User: How can a nanobody grip a largely helical surface where greasy side chains lie among charged and polar ones? My target is the cell division protein ZapA from Zoogloea.

Target sequence: MKPPLTFTATGPVYAFVPGVKTGDIVDQLNARQIQLESMLAMTFGETGEALRRLSDGVQDNYMWACSMIAHEIRELTEALQDRQAAERGQS

Starting nanobody: EVQLLESGGGEVQPGGSLRLSCAASGFTFSSYFMSWYRQAPGKQREWVSVIFLSGSTYYAESVKGRFTISRDNAKNTLYLQMSSLRAEDTAVYYCAKIDVEGGYKDDYWGQGTLVTVKP

Computed backbone of the complex, before any changes:
Amino acid sequence: MKPPLTFTATGPVYAFVPGVKTGDIVDQLNARQIQLESMLAMTFGETGEALRRLSDGVQDNYMWACSMIAHEIRELTEALQDRQAAERGQS
Amino acid sequence: EVQLLESGGGEVQPGGSLRLSCAASGFTFSSYFMSWYRQAPGKQREWVSVIFLSGSTYYAESVKGRFTISRDNAKNTLYLQMSSLRAEDTAVYYCAKIDVEGGYKDDYWGQGTLVTVKP
Repeated sequence: MKPPLTFTATGPVYAFVPGVKTGDIVDQLNARQIQLESMLAMTFGETGEALRRLSDGVQDNYMWACSMIAHEIRELTEALQDRQAAERGQS
Repeated sequence: EVQLLESGGGEVQPGGSLRLSCAASGFTFSSYFMSWYRQAPGKQREWVSVIFLSGSTYYAESVKGRFTISRDNAKNTLYLQMSSLRAEDTAVYYCAKIDVEGGYKDDYWGQGTLVTVKP
């Protein structure tokens, strides 16, 4: 397949640049996983109780940001799976 | 469609151990964050533990060091190993499928299993 791998991101519109390497995708995925876990850790326990005392708008926007990161992680994971299948000649 | 079936609850002496299981069906288990919550009589539902897709685990301070969350994606099963149980651990324990993309508003809950720690 000559077209570059496609990626649908959450948030601002963008796509994989031509020639993006598998290692770049892995690096982005790892970064997003760490970011998401850190943000979600704040929603549990004592910090979660504090978060739930804030306005509904702040809580909703916090979870919206988490949701956008979770969606990007899913898209990056699918892109890696597709790339692995193509590299093995399984398309 | 989605089903979460908790089991393994029962009566136990202080200091005892129990292992809770949650059999999941109707969704791609390996793609979801899973959590345990509990609710004691007359109390609000309380978060206990979460396991992330990375395998990372987090615990409420009240159970840290005593409880271990784990999952077996091949068996579509979530576990909570409880040890050094105390009277304050008495509650109905719930398994939850965490909907991060829905901001926890569409979390799905099991029916619960009762854990009673006798004096």

Reply: It has to cover the hydrophobic groups without burying polar ones unpaired. Every structure and outcome here is predicted, with no binding measurements behind it. Numbering runs sequentially along each chain, without an antibody scheme.

At the start, binder W47, V50 and F52 gather around target F44, while binder S54 and S56 hydrogen-bond to target E37. The CDR3 loop reaches target L40, M63 and residues further along the chain.

User: What happens with F33V in CDR1 and Y104R in CDR3?

Reply: Predicted affinity increases, and this variant becomes the working design. Binder F33 rests against target L36 and L40, and binder Y104 against target L40 and M63; their replacements only graze L40 and M63, respectively. Binder I98 and K105 now meet target F44, V100 trades target L40 and A70 for M63, and Y58 leaves target A41. Removing the rings may let CDR3 settle differently, though neither replacement is tested alone.

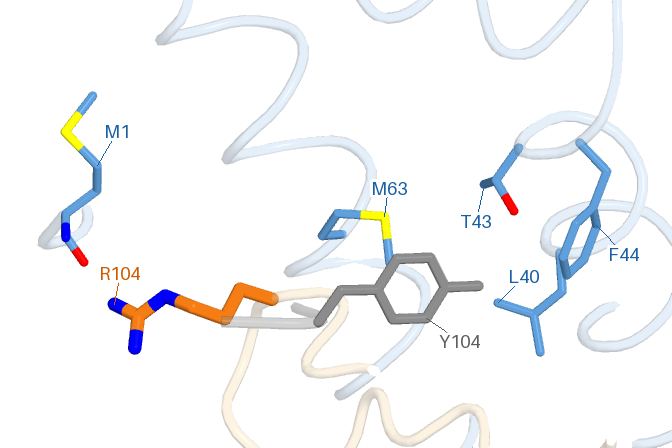
Y104R is shown with the old side chain in gray, the new one in orange, and target residues including L40, F44 and M63 in blue. In every panel, a dashed line is a polar contact in that particular model; the discussion ignores those that don't recur across predictions.

User: And D107K, further along CDR3?

Reply: It ranks higher and is kept. Neither side chain has a lasting contact with ZapA, so the effect seems indirect, perhaps electrostatic. Binder Y58 regains target A41, V100 regains target L40, and K105 hydrogen-bonds to the backbone of target T43.

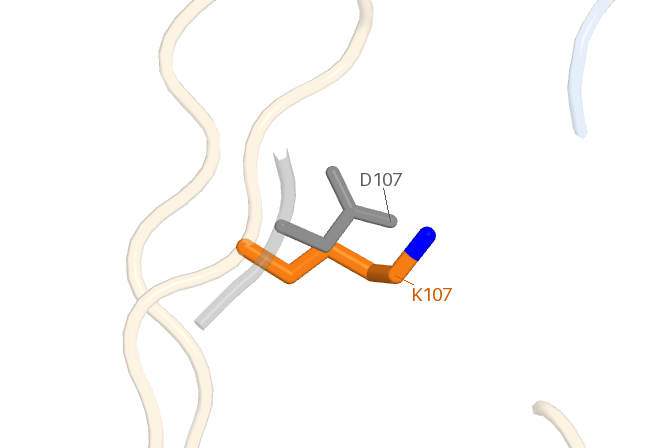
D107K is shown with no target residue near enough to draw.

User: What about G103E with R104K in the same loop?

Reply: The modelled interface deteriorates, so both are dropped. Binder G103 brushes target M63, W64 and S67, and R104 brushes target M63, but neither replacement holds a contact. Binder K105 also loses its hydrogen bonds to target T43, and V100 leaves target M63. Losing glycine's flexibility may contribute.

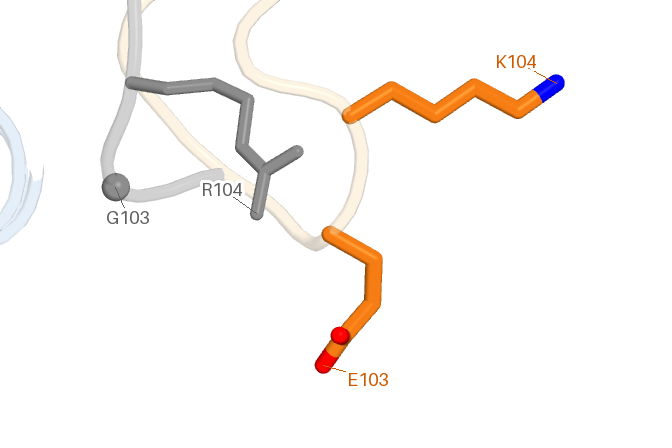
G103E and R104K are shown with the old binder overlaid on the new pose and no target residue in drawing range.

User: How does V33I fare with V50A in CDR2?

Reply: It ranks far lower and is discarded. In the working design, binder V33 skims target L40 and V50 lies against target F44. The variant has no reliable placement, so its contacts are unknown. Alanine might leave a gap beside the target's ring, but this pair cannot establish that.

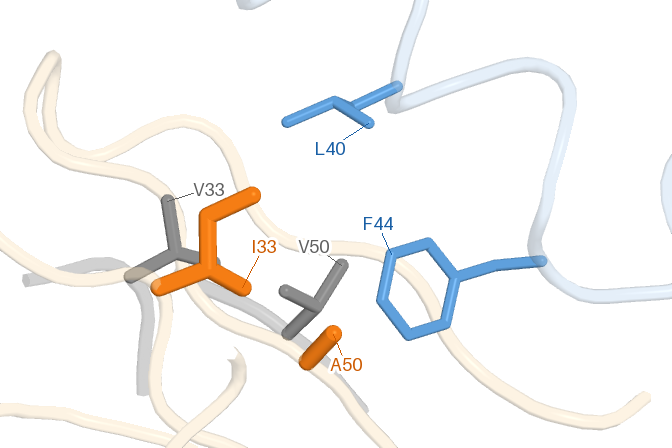
V33I and V50A appear beside target L40 and F44.

User: What do D99T, V100Y and K105M do together in CDR3?

Reply: The modelled interface improves, and all three enter the working design. Binder Y100 keeps valine's contacts with target L40 and M63, gives up C66, and both touches and hydrogen-bonds to target T43. Binder M105 lies against target T43 and F44, giving up lysine's hydrogen bonds but removing a positive charge near target R52. Either change could help, while position 99 has no stable contact before or after.

Elsewhere, binder R104 hydrogen-bonds to target Q59 and Y58 to target E37, while E101 loses its salt bridge to target R74.

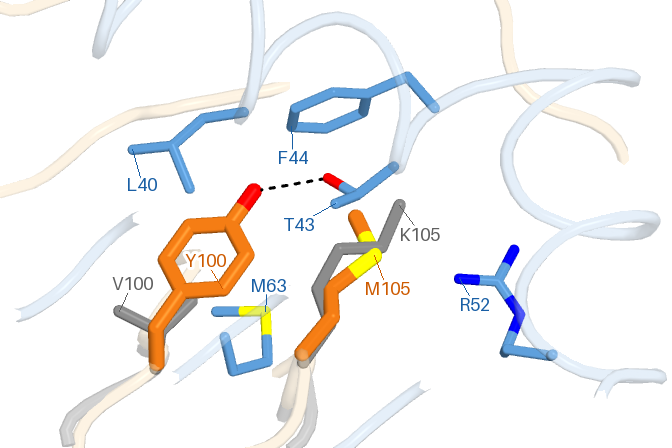
V100Y and K105M appear with target L40, T43, F44, R52 and M63, the old binder overlaid on the new pose.

User: Suppose S35L, F52M and Y100L change all three loops at once.

Reply: Predicted affinity decreases sharply, and the working design stays. No dependable complex emerges. The variant removes binder F52's ring from target E37, L40, A41 and F44, removes the Y100 hydroxyl that bonds to target T43, and enlarges S35 beside target F44. Any of these could be responsible.

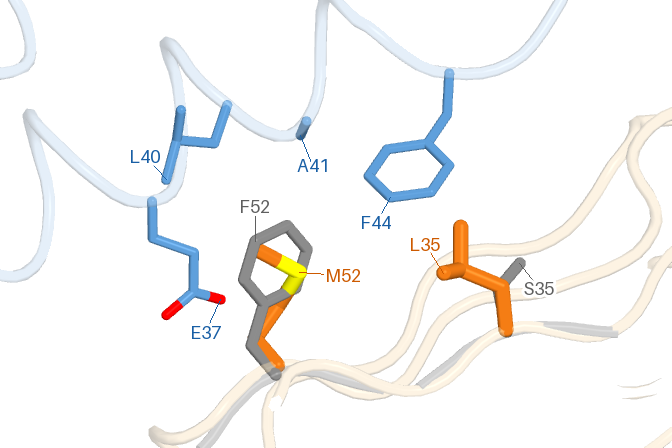
F52M and S35L are overlaid on the earlier pose with target E37, L40, A41 and F44.

User: And M105Y alone?

Reply: This variant ranks far lower and is set aside. Methionine fits against target T43 and F44, whereas with tyrosine the binder cannot be placed reliably. Since lysine also fits here, the space probably suits a flexible chain better than a broad, rigid ring.

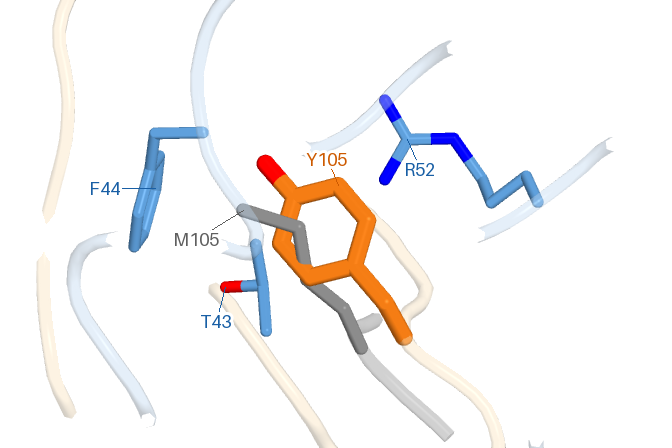
M105Y is shown with target T43, F44 and R52.

User: What does G103Y do?

Reply: Predicted affinity is essentially unchanged, so glycine stays. Where glycine only skims target M63, tyrosine lies against target D60, M63 and W64 and hydrogen-bonds to S67. Binder Y58, however, loses its hydrogen bond to target E37. The changes may offset each other; added contact does not guarantee a gain.

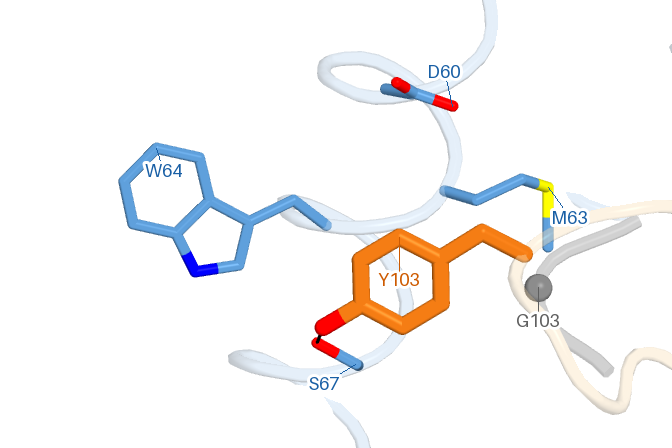
G103Y appears with target D60, M63, W64 and S67.

User: How about S54M in CDR2?

Reply: It ranks about level and is not kept. Serine's hydrogen bond to target E37 gives way to methionine's contact with target Q33, and binder Y58 also loses its bond to E37. The new packing may compensate for the lost polar contacts.

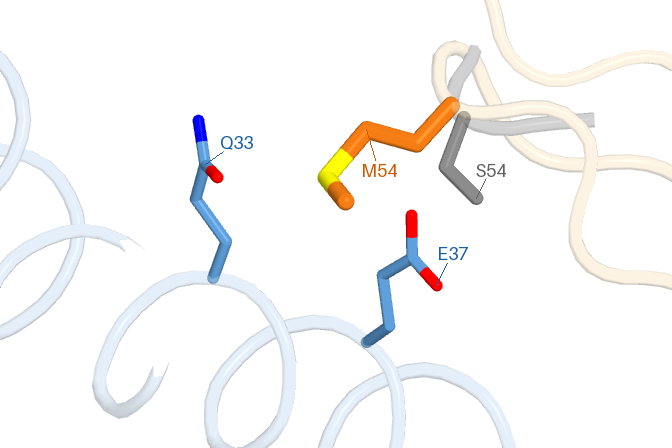
S54M is shown beside target Q33 and E37.

User: What comes of S56W with Y58V, also in CDR2?

Reply: Predicted affinity increases, and both are carried forward. The old side chains both hydrogen-bond to target E37, with Y58 also touching target A41. Now binder W56 spreads over target E37, S38 and A41, V58 has no persistent contact, and S54 adds a backbone hydrogen bond to target E37. A broad ring covering the helix plausibly helps, though the replacements are not separated.

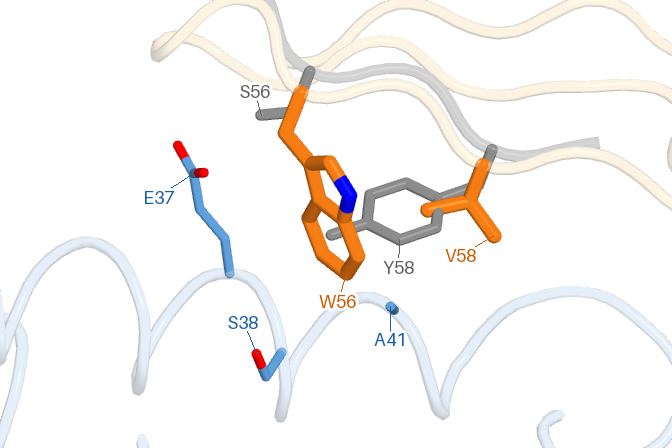
S56W and Y58V appear with target E37, S38 and A41.

User: How does M105Y behave in this new background?

Reply: Again the modelled interface deteriorates severely, and methionine stays. Its contacts with target T43 and F44 give way to an uncertain pose. The CDR2 changes apparently do nothing to make room for a ring here.

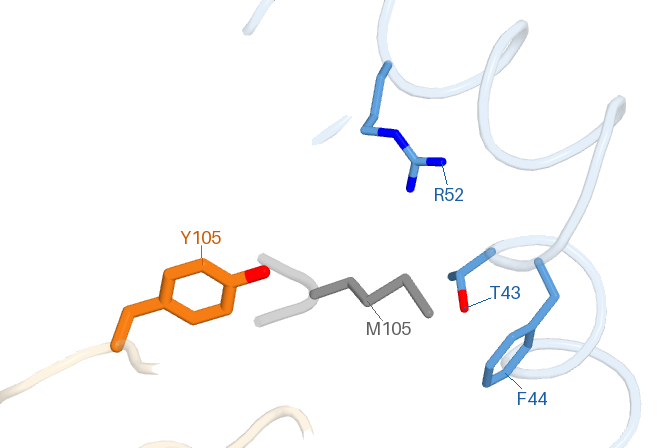
M105Y is overlaid on the earlier pose with target T43, F44 and R52.

User: What about F52L, L53M and M105D?

Reply: Together they rank far lower and are rejected, with no trustworthy pose. Binder F52 and M105 both press on target F44 in the working design, while L53 only brushes target E37. Losing a ring and placing a charge beside that hydrophobic patch could each be costly.

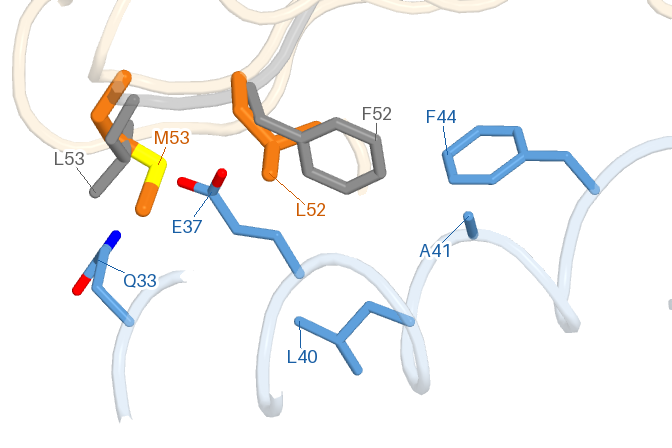
F52L and L53M are overlaid on the earlier pose with target Q33, E37, L40, A41 and F44.

User: And V50I with Y100I?

Reply: Predicted affinity decreases steeply, so neither is adopted. The complex is too uncertain to read. Isoleucine at binder 50 may crowd target F44, and at 100 it cannot reproduce tyrosine's hydrogen bond to target T43.

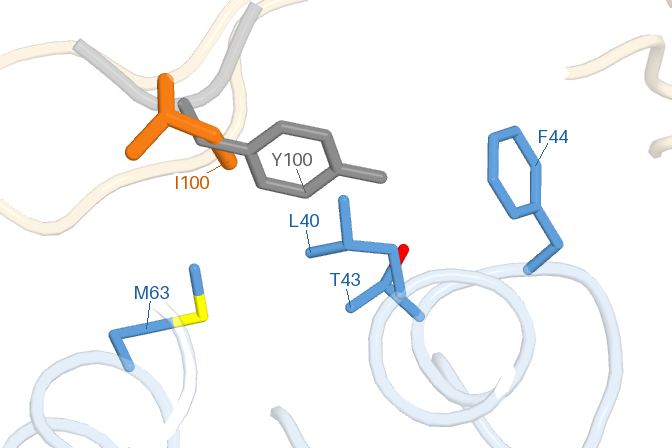
Y100I is overlaid on the earlier pose with target L40, T43, F44 and M63.

User: What if V33I is paired with F52K?

Reply: The variant ranks far below the working design and is dropped, lacking a credible placement. Binder V33 only grazes target F44, whereas F52 covers it along with target E37, L40 and A41. Lysine could in principle pair with the glutamate, but would bring charge onto otherwise nonpolar surface.

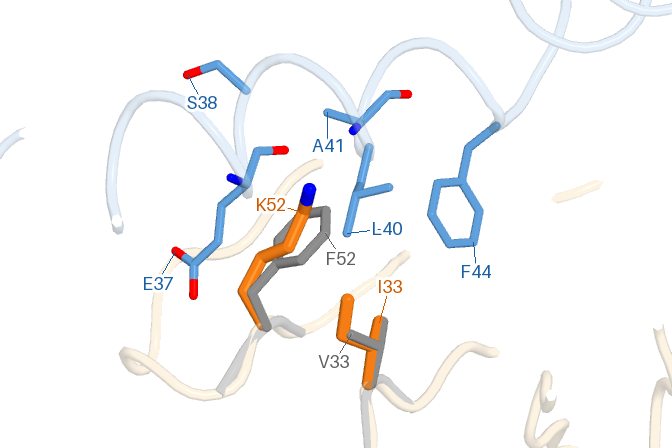
F52K and V33I are overlaid on the earlier pose with target E37, S38, L40, A41 and F44.

User: Then what does V33I do by itself?

Reply: Predicted affinity holds steady, and valine is retained. Isoleucine lightly touches target L40 and F44, much as valine does F44. This points to F52K as the damaging partner in the previous variant. It also casts suspicion on V50A earlier, although that background differs.

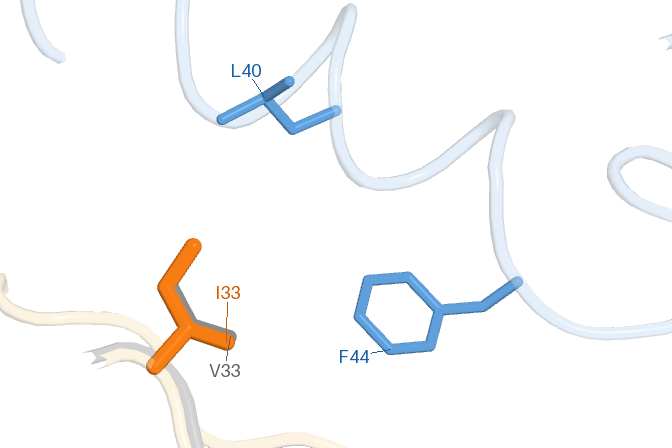
V33I is shown with target L40 and F44.

User: How do L53P, Y100V and R104Y fare?

Reply: The modelled interface deteriorates greatly, and none is kept. In the working design, binder R104 forms salt bridges with target D56 and D60 and hydrogen-bonds to Q59 and the D56 backbone; tyrosine merely grazes target M63. Binder V100 keeps target L40 but exchanges T43 and M63 for C66 and S67. Proline, like leucine, just brushes target E37. Binder F52 and M105 both lose target F44, and new contacts elsewhere with target M63 and S67 apparently cannot compensate.

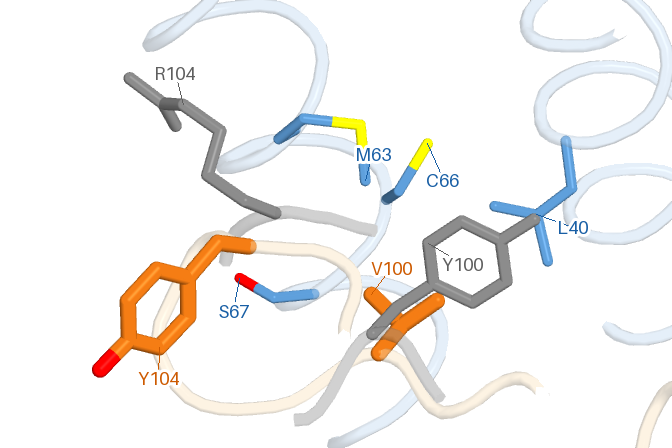
Y100V and R104Y appear with target L40, M63, C66 and S67, the old binder overlaid on the new pose.

User: What about S54R with Y100K?

Reply: There is a large decrease in predicted affinity, and the working design stands. No pose is reliable enough to show whether arginine reaches target E37, serine's hydrogen-bond partner. Lysine may be poorly suited to tyrosine's place against hydrophobic target L40 and M63, but its share is unknown.

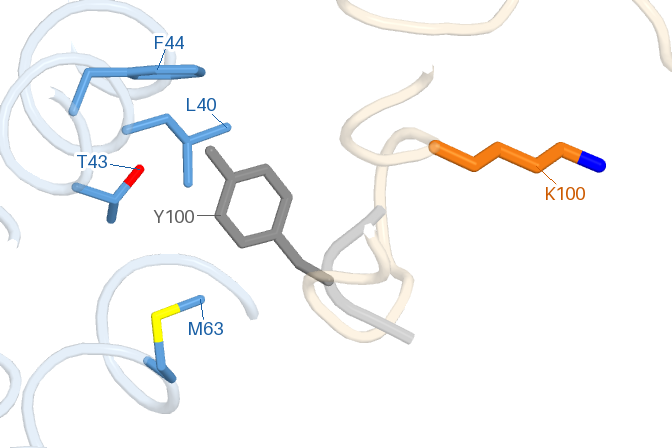
Y100K is overlaid on the earlier pose with target L40, T43, F44 and M63.

User: And S35K alone, in CDR1?

Reply: It ranks far lower, so serine remains. Serine makes only glancing contact with target F44, yet lysine leaves the binder without a convincing placement. A long, charged chain probably finds neither room nor a partner there.

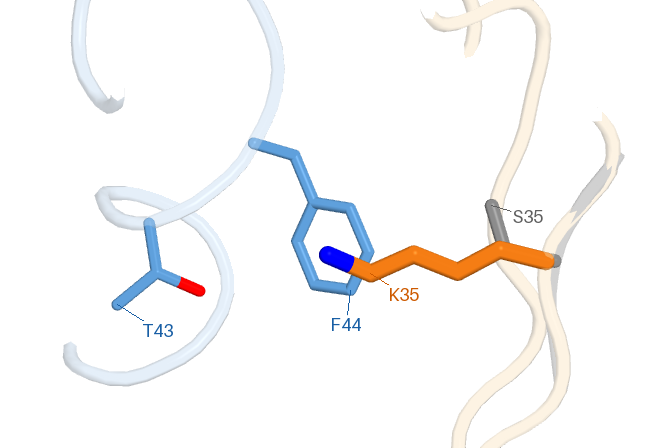
S35K is overlaid on the earlier pose with target T43 and F44.

User: What does I98M do in CDR3?

Reply: The modelled interface deteriorates drastically, and isoleucine is kept. It sits against target F44, while the methionine variant has no dependable pose. Both are hydrophobic, so isoleucine's compact, branched shape seems to matter.

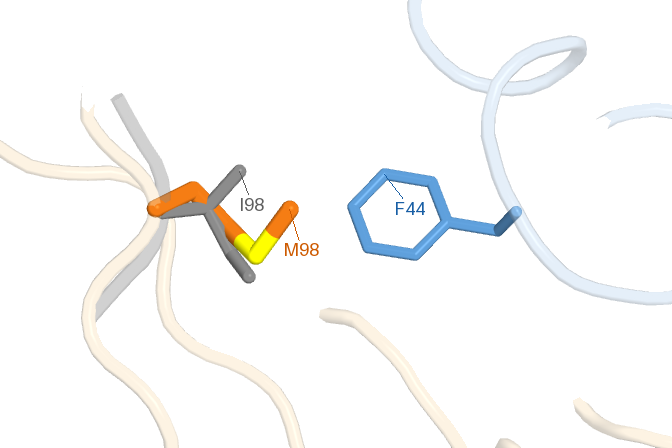
I98M is overlaid on the earlier pose with target F44.

User: Which design comes out best, and what does this target want?

Reply: The best carries F33V, S56W, Y58V, D99T, V100Y, Y104R, K105M and D107K. It ranks far higher than the start, with a confidently predicted interface.

Final sequence: EVQLLESGGGEVQPGGSLRLSCAASGFTFSSYVMSWYRQAPGKQREWVSVIFLSGWTVYAESVKGRFTISRDNAKNTLYLQMSSLRAEDTAVYYCAKITYEGGRMDKYWGQGTLVTVKP

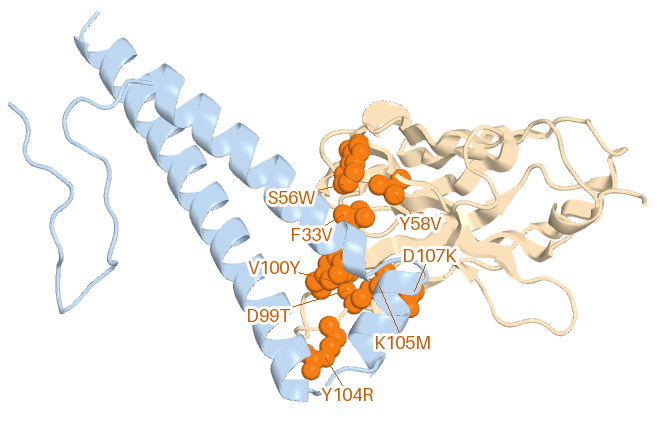
The whole final complex shows the target in pale blue, the binder in pale orange, and side chains that differ from the start as orange spheres.

The predictions favor a closely fitted hydrophobic surround for target F44: binder W47 and V50, an aromatic F52, a branched I98 and a flexible, uncharged M105, with a small S35 nearby. Beside it, binder Y100 offers a ring to target L40 and M63 and a hydrogen bond to T43. At the polar edges, binder S54 bonds to target E37, W56 covers the adjoining helix, and R104 pairs with target D56 and D60. Lysine is favored over aspartate at binder 107, although it ends up near target R52 and its own contacts do not explain the benefit.

The clearest things to avoid are tyrosine at binder 105, lysine at 35 and methionine at 98. Replacing binder V50, F52, Y100 or R104 also looks unfavorable, though that evidence comes from combined replacements. Binder positions 33, 54 and 103 tolerate the single replacements tried, with no predicted gain.